Designing a minibinder against 7,8-dihydroneopterin aldolase

The site on bacterial 7,8-dihydroneopterin aldolase posed a mixed chemical problem: a binder had to cover small nonpolar side chains on a helix and a proline-rich loop while accommodating the charged residues around them. All structures and outcomes here were computed, and none was measured in the laboratory.

Target sequence: MARHPDDPEDDLFGDEELDPDEDAEDLEPVVTVEISGLSVFTHHGVEEAERQVGQRLVFDVSFAVGASDATVTDRVEDTVDYADAAQQVLLVAQERSYRTLERLCSVVADRMIEHYGAEAVTVRAAKPEPPMPVSVDEVAVEVHRERA

Starting binder: SHMKFVAILLNAETKDDFQALYDEMMETFDDLEERLKKVEGGEEAKVLKEQLKDLKDELVLLVKQVKEKGVSEKLHDPARRIVLVLVWFVRQL

Predicted complex (target, then binder):
């Protein structure tokens, strides 16, 4: 123990009163929910043919929420339901047509803020088969939003 | 104007549907190739001709895969891309 003025070892035994009471309760670990590779068939685009034909988009969504509840309580009720979040992304992508990926990503980000109280959201939408004559592996747009 | 192949693609489920898609798209390729012959030269026209030829080669390969492997959802994604790029060419030329 610490106070037989001897020591060590492992010797830093015991109960160290080294500042146990400070602002150490800053538990601002941000919990980030990440949904990667969410494949959705969609009908977005400026050109009517692109909207008619449609194409698969791949979403990567990352959003930060406060972590205080589930990281402490270990209760599923205190977590973000990531299956529900994936469903919300799918619903935004399919409930109506948008002309631009920038707008689509922005609406997805808004949904994460509105439904889960996200503090920050990053949404990436990719076209793995981009309809352009130049051969590229993919075209993607990424939008970052923060709650005001 | 020459977007019959879009309707064919939207309803394509069988090997015969993909053959019909191929036949209609090949008529469009022929028309576009004729239009490109009338475009005065230059680097841009040369690039467009090469890109159109490459797209035609992609269609040939797709149809060959359909004939060998049958129709699958995996073949619909590249088919959609090829069709949309051909639509782009129709609008440009």
């Amino acid at each position: 123990m610490a106070r037989h003025p001897d020591d060590p070892e492992d010797d830093l035994f015991g109960d160290e009163e080294l500042d146990p009471d400070e602002d150490a309760e800053d538990l601002e670990p941000v919990v980030t929910v990440e949904i990667s590779g969410l494949s959705v068939f969609t009908h977005h685009g400026v050109e009517e043919a692109e909207r008619q034909v449609g194409q698969r988009l791949v979403f990567d969504v990352s959003f930060a929420v406060g972590a205080s509840d589930a990281t402490v309580t270990d209760r599923v009720e205190d977590t973000v339901d990531y299956a529900d979040a994936a469903q919300q992304v799918l619903l935004v992508a399919q409930e109506r047509s948008y002309r631009t990926l920038e707008r689509l990503c922005s609406v997805v980000a808004d949904r994460m803020i509105e439904h889960y109280g996200a503090e920050a959201v990053t949404v990436r939408a990719a076209k793995p088969e981009p309809p352009m004559p130049v051969s590229v592996d993919e075209v993607a747009v990424e939008v970052h939003r923060e709650r005001a | 104007s020459h977007m019959k192949f879009v309707a064919i693609l939207l309803n394509a489920e069988t090997k015969d549907d993909f053959q019909a898609l191929y036949d209609e798209m090949m008529e469009t390729f022929d028309d576009l190739e004729e239009r490109l012959k009338k475009v005065e030269g230059g680097e841009e026209a040369k690039v467009l001709k090469e890109q159109l030829k490459d797209l035609k080669d992609e269609l040939v390969l797709l149809v060959k895969q359909v004939k060998e492997k049958g129709v699958s959802e995996k073949l619909h994604d590249p088919a959609r891309r090829i069709v949309l790029v051909l639509v782009w060419f129709v609008r440009q030329l």

The binder's fourth helix supplied most of the starting interface, lying against target Ala49 and Val53 and the loop from Glu129 to Pro133. Each variant was built from, and compared with, the best design so far, called the reference.

1. The first variant changed glutamine 51 to tyrosine, leucine 84 to valine and phenylalanine 89 to isoleucine. Binder Gln51 and Phe89 had touched target Pro133, while Leu84 sat among target Ala49, Glu50, Val53 and Pro131. Together the mutations were expected to enhance affinity, and this became the reference. Tyr51 additionally reached target Val134, Val84 kept the same neighbors, and Ile89 had no stable contact. No single mutation could be given the credit.

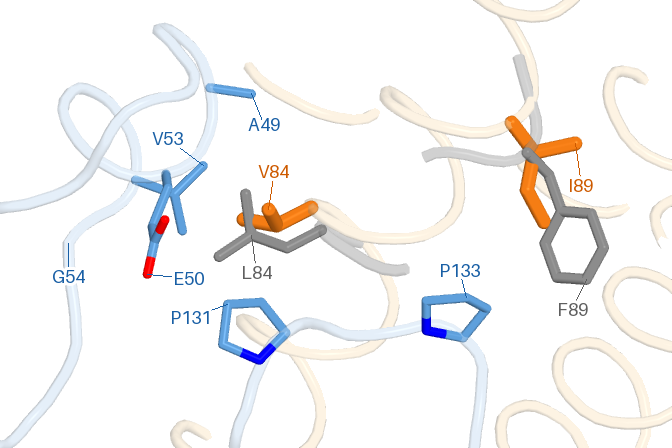
Leucine 84 to valine and phenylalanine 89 to isoleucine near target Val53, Pro131 and Pro133, with old side chains gray, new ones orange and target residues blue. Dashes in these pictures mark polar contacts in a single prediction; the text counts only contacts that most of the models share.

2. Glutamate 58 to aspartate shortened a third-helix side chain that had no lasting contact with the target. Predicted affinity was essentially unchanged, and the reference stayed. Asp58 also made no steady contact, which probably explained the tolerance.

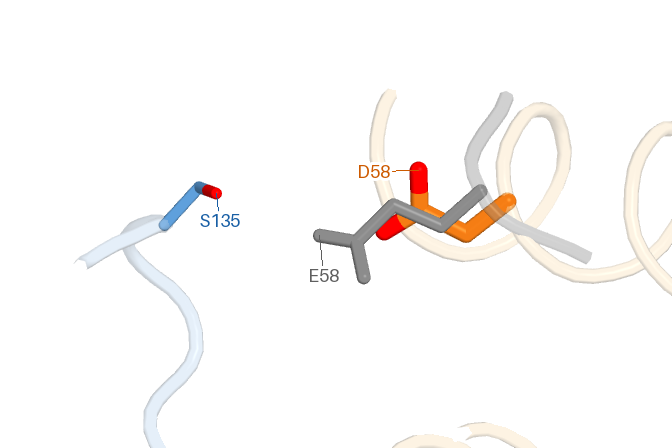
Glutamate 58 to aspartate, with target Ser135.

3. Tyrosine 51 to phenylalanine removed the hydroxyl from a ring lying against target Pro133 and Val134. This was predicted to destabilize the complex. Phe51 retained only Pro133, and binder Arg81 exchanged its hydrogen bonds to the backbone of target Pro130 and Met132 for a salt bridge with Glu129. The hydroxyl may have helped seat the binder along the loop.

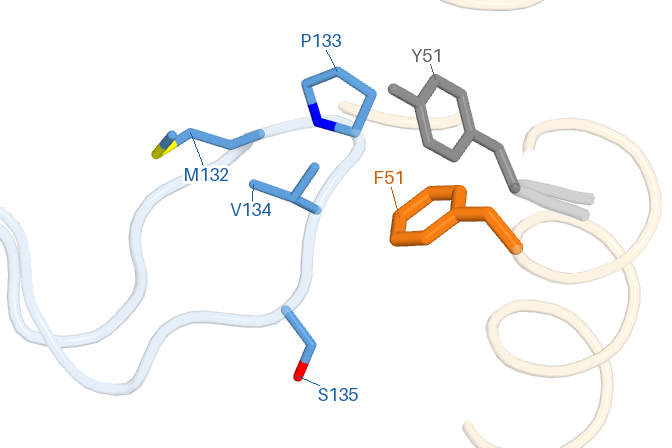
Tyrosine 51 to phenylalanine, beside target Pro133 and Val134.

4. Valine 84 to serine altered the residue nestled among target Ala49, Glu50, Val53 and Pro131. A much weaker binder was expected. Serine only grazed Ala49, Val53 and Pro131, and was presumably too small and polar for this largely nonpolar hollow.

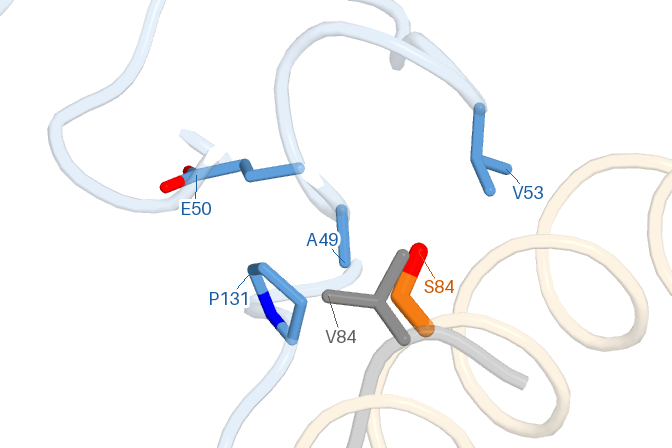
Valine 84 to serine, among target Ala49, Glu50, Val53 and Pro131.

5. Leucine 36 to tryptophan and isoleucine 82 to alanine, both away from the interface, accompanied valine 84 to leucine in that same hollow. The combination was expected to reduce affinity sharply. Leu84 met the same target residues as valine, and the other two remained out of contact, so the contacts did not explain the loss. The changes in size may have disturbed the binder's own core.

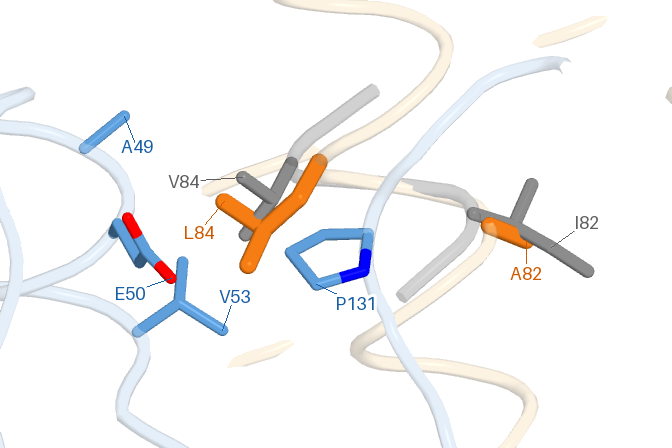
Valine 84 to leucine and isoleucine 82 to alanine, with target Ala49, Val53 and Pro131.

6. This variant combined valine 6 to alanine, tyrosine 51 to tryptophan and glutamate 73 to tyrosine. On the target, the valine had brushed Gln52 and Val53, the tyrosine had covered Pro133 and Val134, and the glutamate had paired with Arg56. The set was predicted to destabilize the complex greatly. The Arg56 salt bridge disappeared, Trp51 missed Val134, and binder Leu9 left Val53. Any of these losses could have contributed.

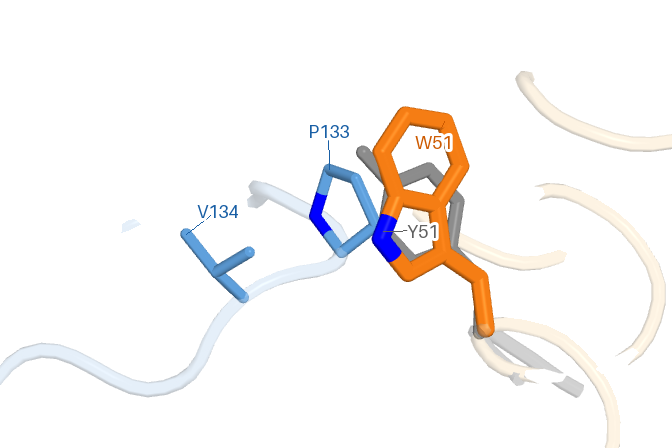
Tyrosine 51 to tryptophan, beside target Pro133 and Val134.

7. Valine 6 to methionine, at the edge of the site, came with arginine 81 to lysine and arginine 91 to threonine. Binder Arg81 had lain along target Glu129 and Pro130, hydrogen bonding to the backbone of Pro130, Met132 and Val134, while binder Arg91 had paired with target Glu47. The variant was expected to be a far weaker binder. It could not be placed reliably on the target, so the loss of the arginines' polar bonds was only a plausible cause.

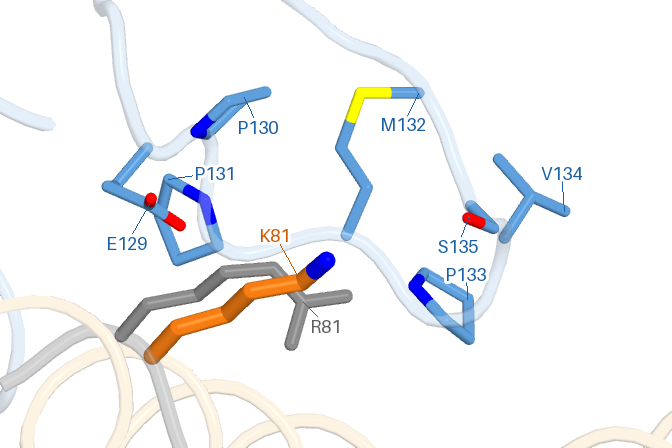
Arginine 81 to lysine, with the target loop from Glu129 to Ser135.

8. Arginine 81 to phenylalanine changed that loop-binding residue alone. A large reduction in affinity was predicted, and again no trustworthy arrangement of the complex emerged. Arginine can donate hydrogen bonds to several backbone carbonyls at once, and a phenyl ring's inability to do so was the likely reason.

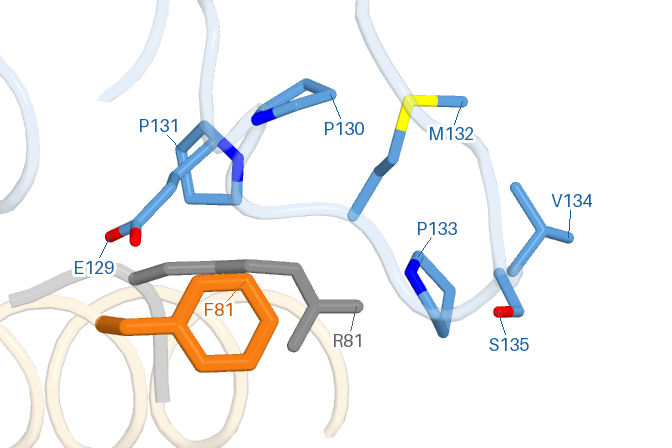
Arginine 81 to phenylalanine, with target Glu129, Pro130 and Met132.

9. Leucine 9 to arginine replaced a first-helix residue resting on target Val53. It was predicted to destabilize the complex severely. Arg9 found no steady partner, suggesting that a flexible, charged side chain was a poor cover for this nonpolar spot.

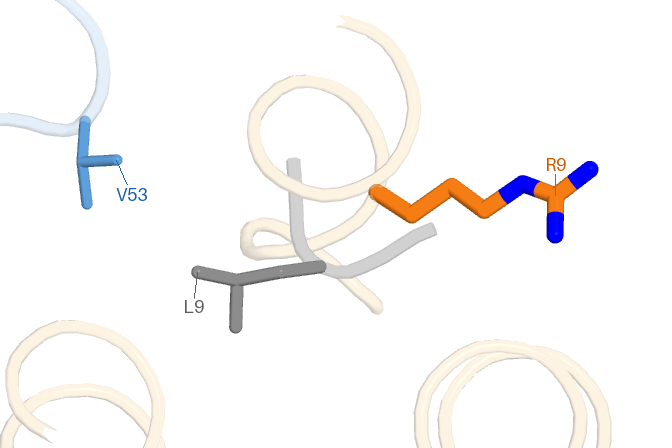
Leucine 9 to arginine, near target Val53.

10. Next came aspartate 77 to glutamate, proline 78 to alanine and arginine 81 to glutamate. The old residues had engaged target Arg56, Glu129 and the loop backbone, respectively. Affinity was expected to fall steeply. The modelled placement was too uncertain to interpret, but a carboxylate at binder position 81 would probably repel target Glu129 and could not donate hydrogen bonds.

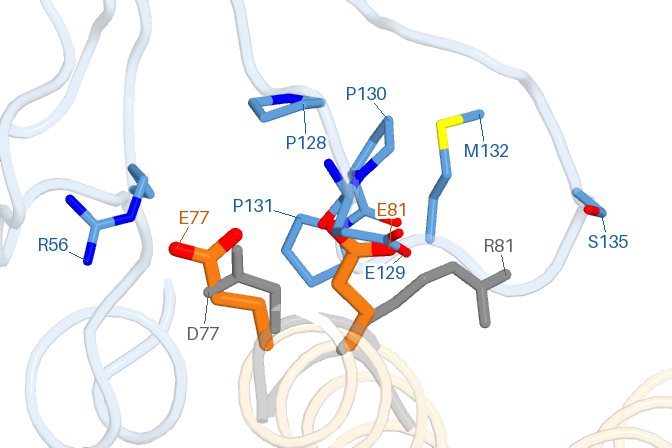
Arginine 81 to glutamate and aspartate 77 to glutamate, overlaid on the reference pose near target Arg56 and Glu129.

11. Tyrosine 51 to arginine, proline 78 to glutamate and arginine 80 to glycine were made together. The tyrosine had touched target Pro133 and Val134, the proline Glu129, and the arginine Phe41 and Val53. The prediction was for a much weaker binder. Although Arg51 gained hydrogen bonds to the loop backbone, binder Arg81 lost those to target Pro130 and Met132. Glu78 also faced the like charge of Glu129, and Gly80 scarcely reached Val53, so several costs probably added up.

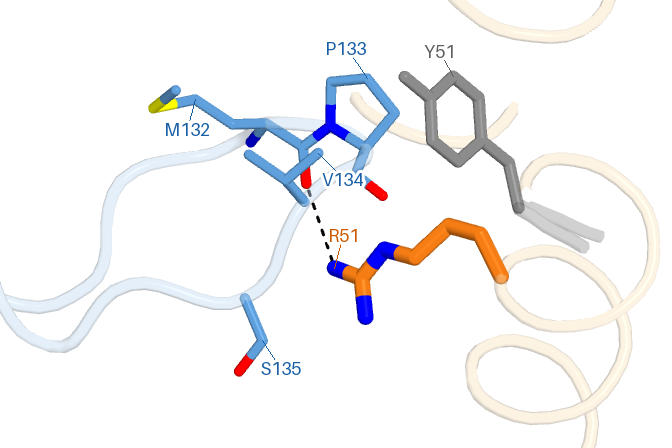
Tyrosine 51 to arginine, beside target Met132, Pro133 and Val134.

12. Tyrosine 51 to aspartate and arginine 81 to lysine changed two residues that held the target loop, alongside glutamate 58 to lysine just outside the interface. These mutations were expected to reduce affinity greatly. Asp51 kept only target Pro133, and Lys58 skimmed Pro133 and Ser135. Lys81 formed a salt bridge with target Glu129 but no backbone hydrogen bonds, hinting that charge alone could not replace arginine, although this variant did not isolate the effect.

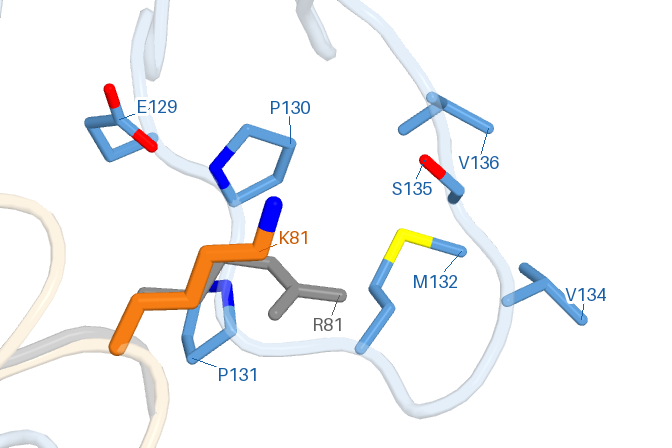
Arginine 81 to lysine, near target Glu129, Pro130 and Met132.

13. Proline 78 to arginine replaced a fourth-helix residue that leaned on target Glu129. The mutation was predicted to stabilize the complex, and the variant became the reference. Arg78 preserved the contact and added a salt bridge to Glu129. That pairing was the likely benefit, though removing a proline may also have suited the helix.

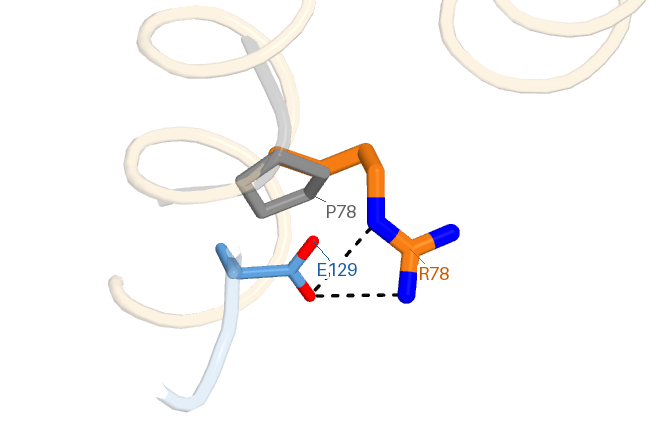
Proline 78 to arginine, beside target Glu129.

14. Arginine 78 to lysine exchanged the new partner of target Glu129 for another cation. No appreciable change in affinity was expected, and arginine was retained. Lys78 made the same contact and salt bridge, so either positive side chain seemed to serve.

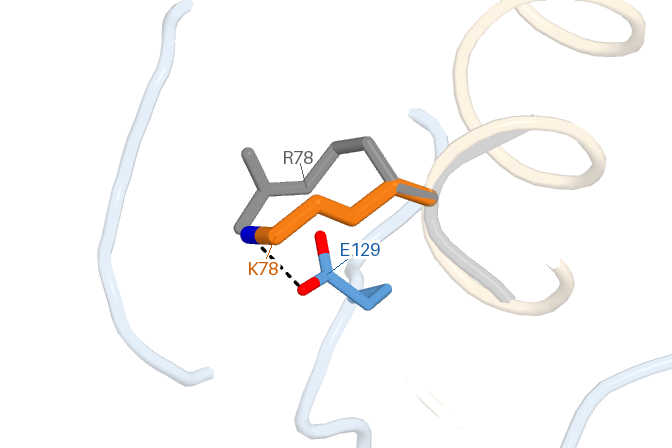
Arginine 78 to lysine, beside target Glu129.

15. Phenylalanine 5 to tyrosine, off the interface, was combined with arginine 78 to alanine opposite target Glu129 and valine 84 to leucine between target Val53 and Pro131. This variant was expected to be a weaker binder. Tyr5 made no stable contact and Leu84 kept valine's neighbors, but Ala78 hardly reached Glu129. The missing salt bridge was the most visible candidate, without excluding the other mutations.

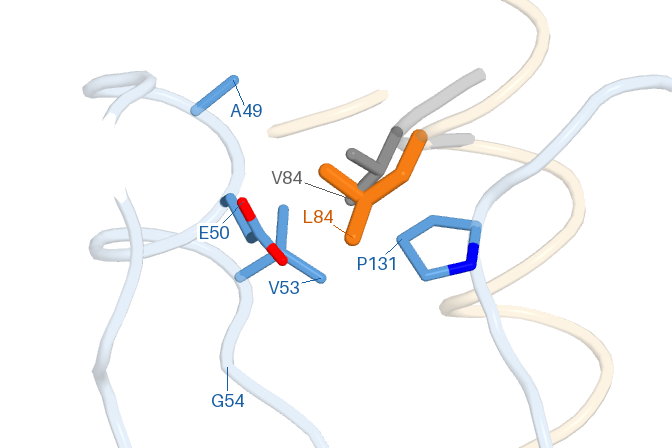
Valine 84 to leucine, among target Ala49, Glu50, Val53 and Pro131.

16. Leucine 9 to valine shortened the side chain covering target Val53. Reduced affinity was predicted. Val9 still touched Val53, but binder Leu10 shifted from target Gln52 to Val53, and binder Val84 lost target Ala49. Leucine's longer nonpolar reach may have kept the neighboring contacts in register.

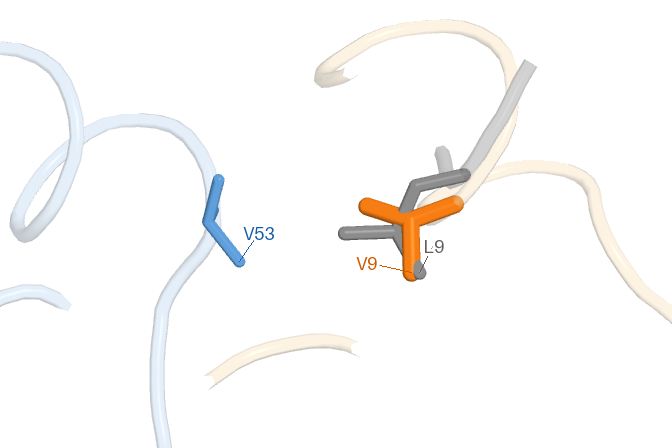
Leucine 9 to valine, near target Val53.

17. Valine 6 to leucine, tyrosine 51 to isoleucine and valine 85 to methionine followed. Binder Val6 had grazed target Gln52 and Val53, Tyr51 had met target Pro133, and Val85 had lain against target Pro131, Met132 and Pro133. The trio was predicted to destabilize the complex substantially. Ile51 and Met85 kept those partners and Leu6 brushed Val53, but binder Trp88 lost Pro133 and binder Leu10 lost Gln52. Added bulk perhaps nudged the surfaces apart.

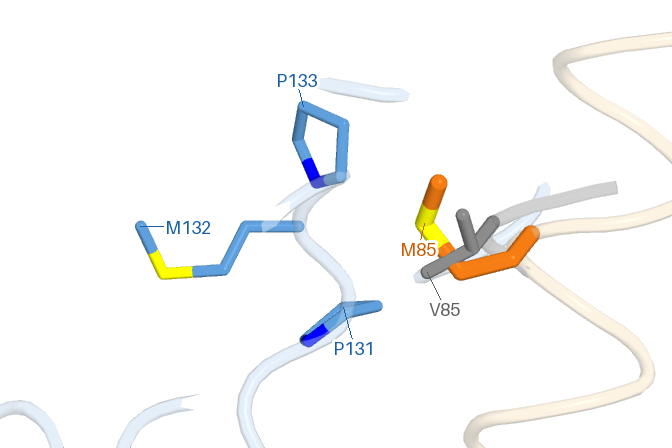
Valine 85 to methionine, against target Pro131, Met132 and Pro133.

18. Tryptophan 88 to tyrosine changed an aromatic ring resting on target Pro133. A weaker binder was expected. Tyr88 still touched Pro133, so the contacts gave no clear explanation, although the broader indole may have covered the proline better.

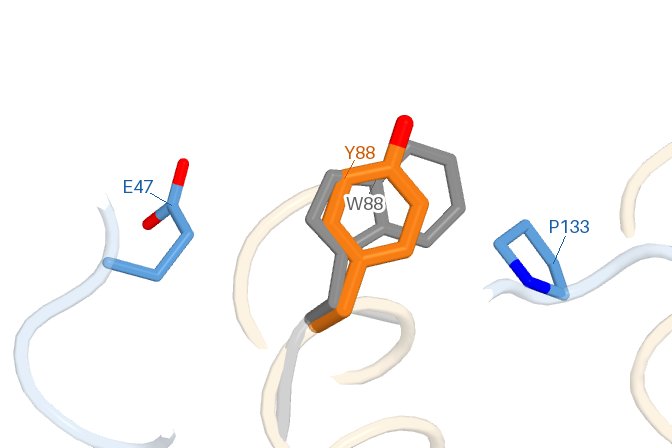
Tryptophan 88 to tyrosine, with target Glu47 and Pro133.

The best design was variant 13, carrying glutamine 51 to tyrosine, proline 78 to arginine, leucine 84 to valine and phenylalanine 89 to isoleucine. Its interface was modelled with confidence, and it was expected to be a much stronger binder than the starting design.

Final binder: SHMKFVAILLNAETKDDFQALYDEMMETFDDLEERLKKVEGGEEAKVLKEYLKDLKDELVLLVKQVKEKGVSEKLHDRARRIVVVLVWIVRQL

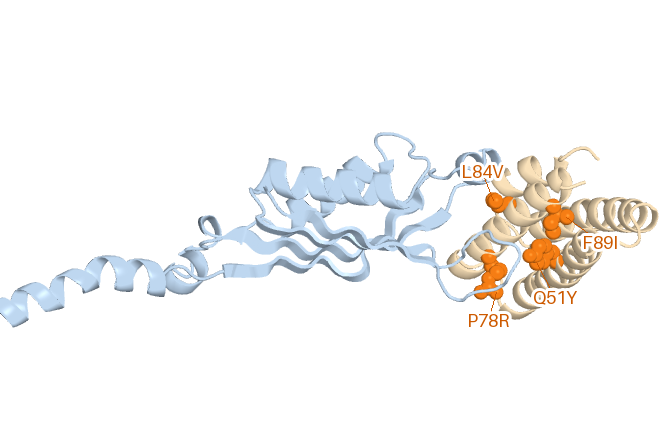
The final complex, with the target pale blue, the binder pale orange and side chains that differ from the start as orange spheres.

Along the target loop, the predictions favored a binder with arginine at 81 to hydrogen bond to the backbone, and arginine or lysine at 78 to pair with target Glu129. Around target Pro133, they preferred tyrosine to phenylalanine at binder position 51 and tryptophan to tyrosine at 88. Against target Val53, they favored leucine at 9 and a nonpolar residue such as valine at 84. Binder Val85 and Arg80 extended the packing, while Glu73 paired with target Arg56 and Arg91 with target Glu47 and Glu48, though these binder residues were only mutated in combinations. The predictions argued against serine at 84, arginine or a shorter side chain at 9, replacing Arg81 and, less directly, placing acidic residues near target Glu129.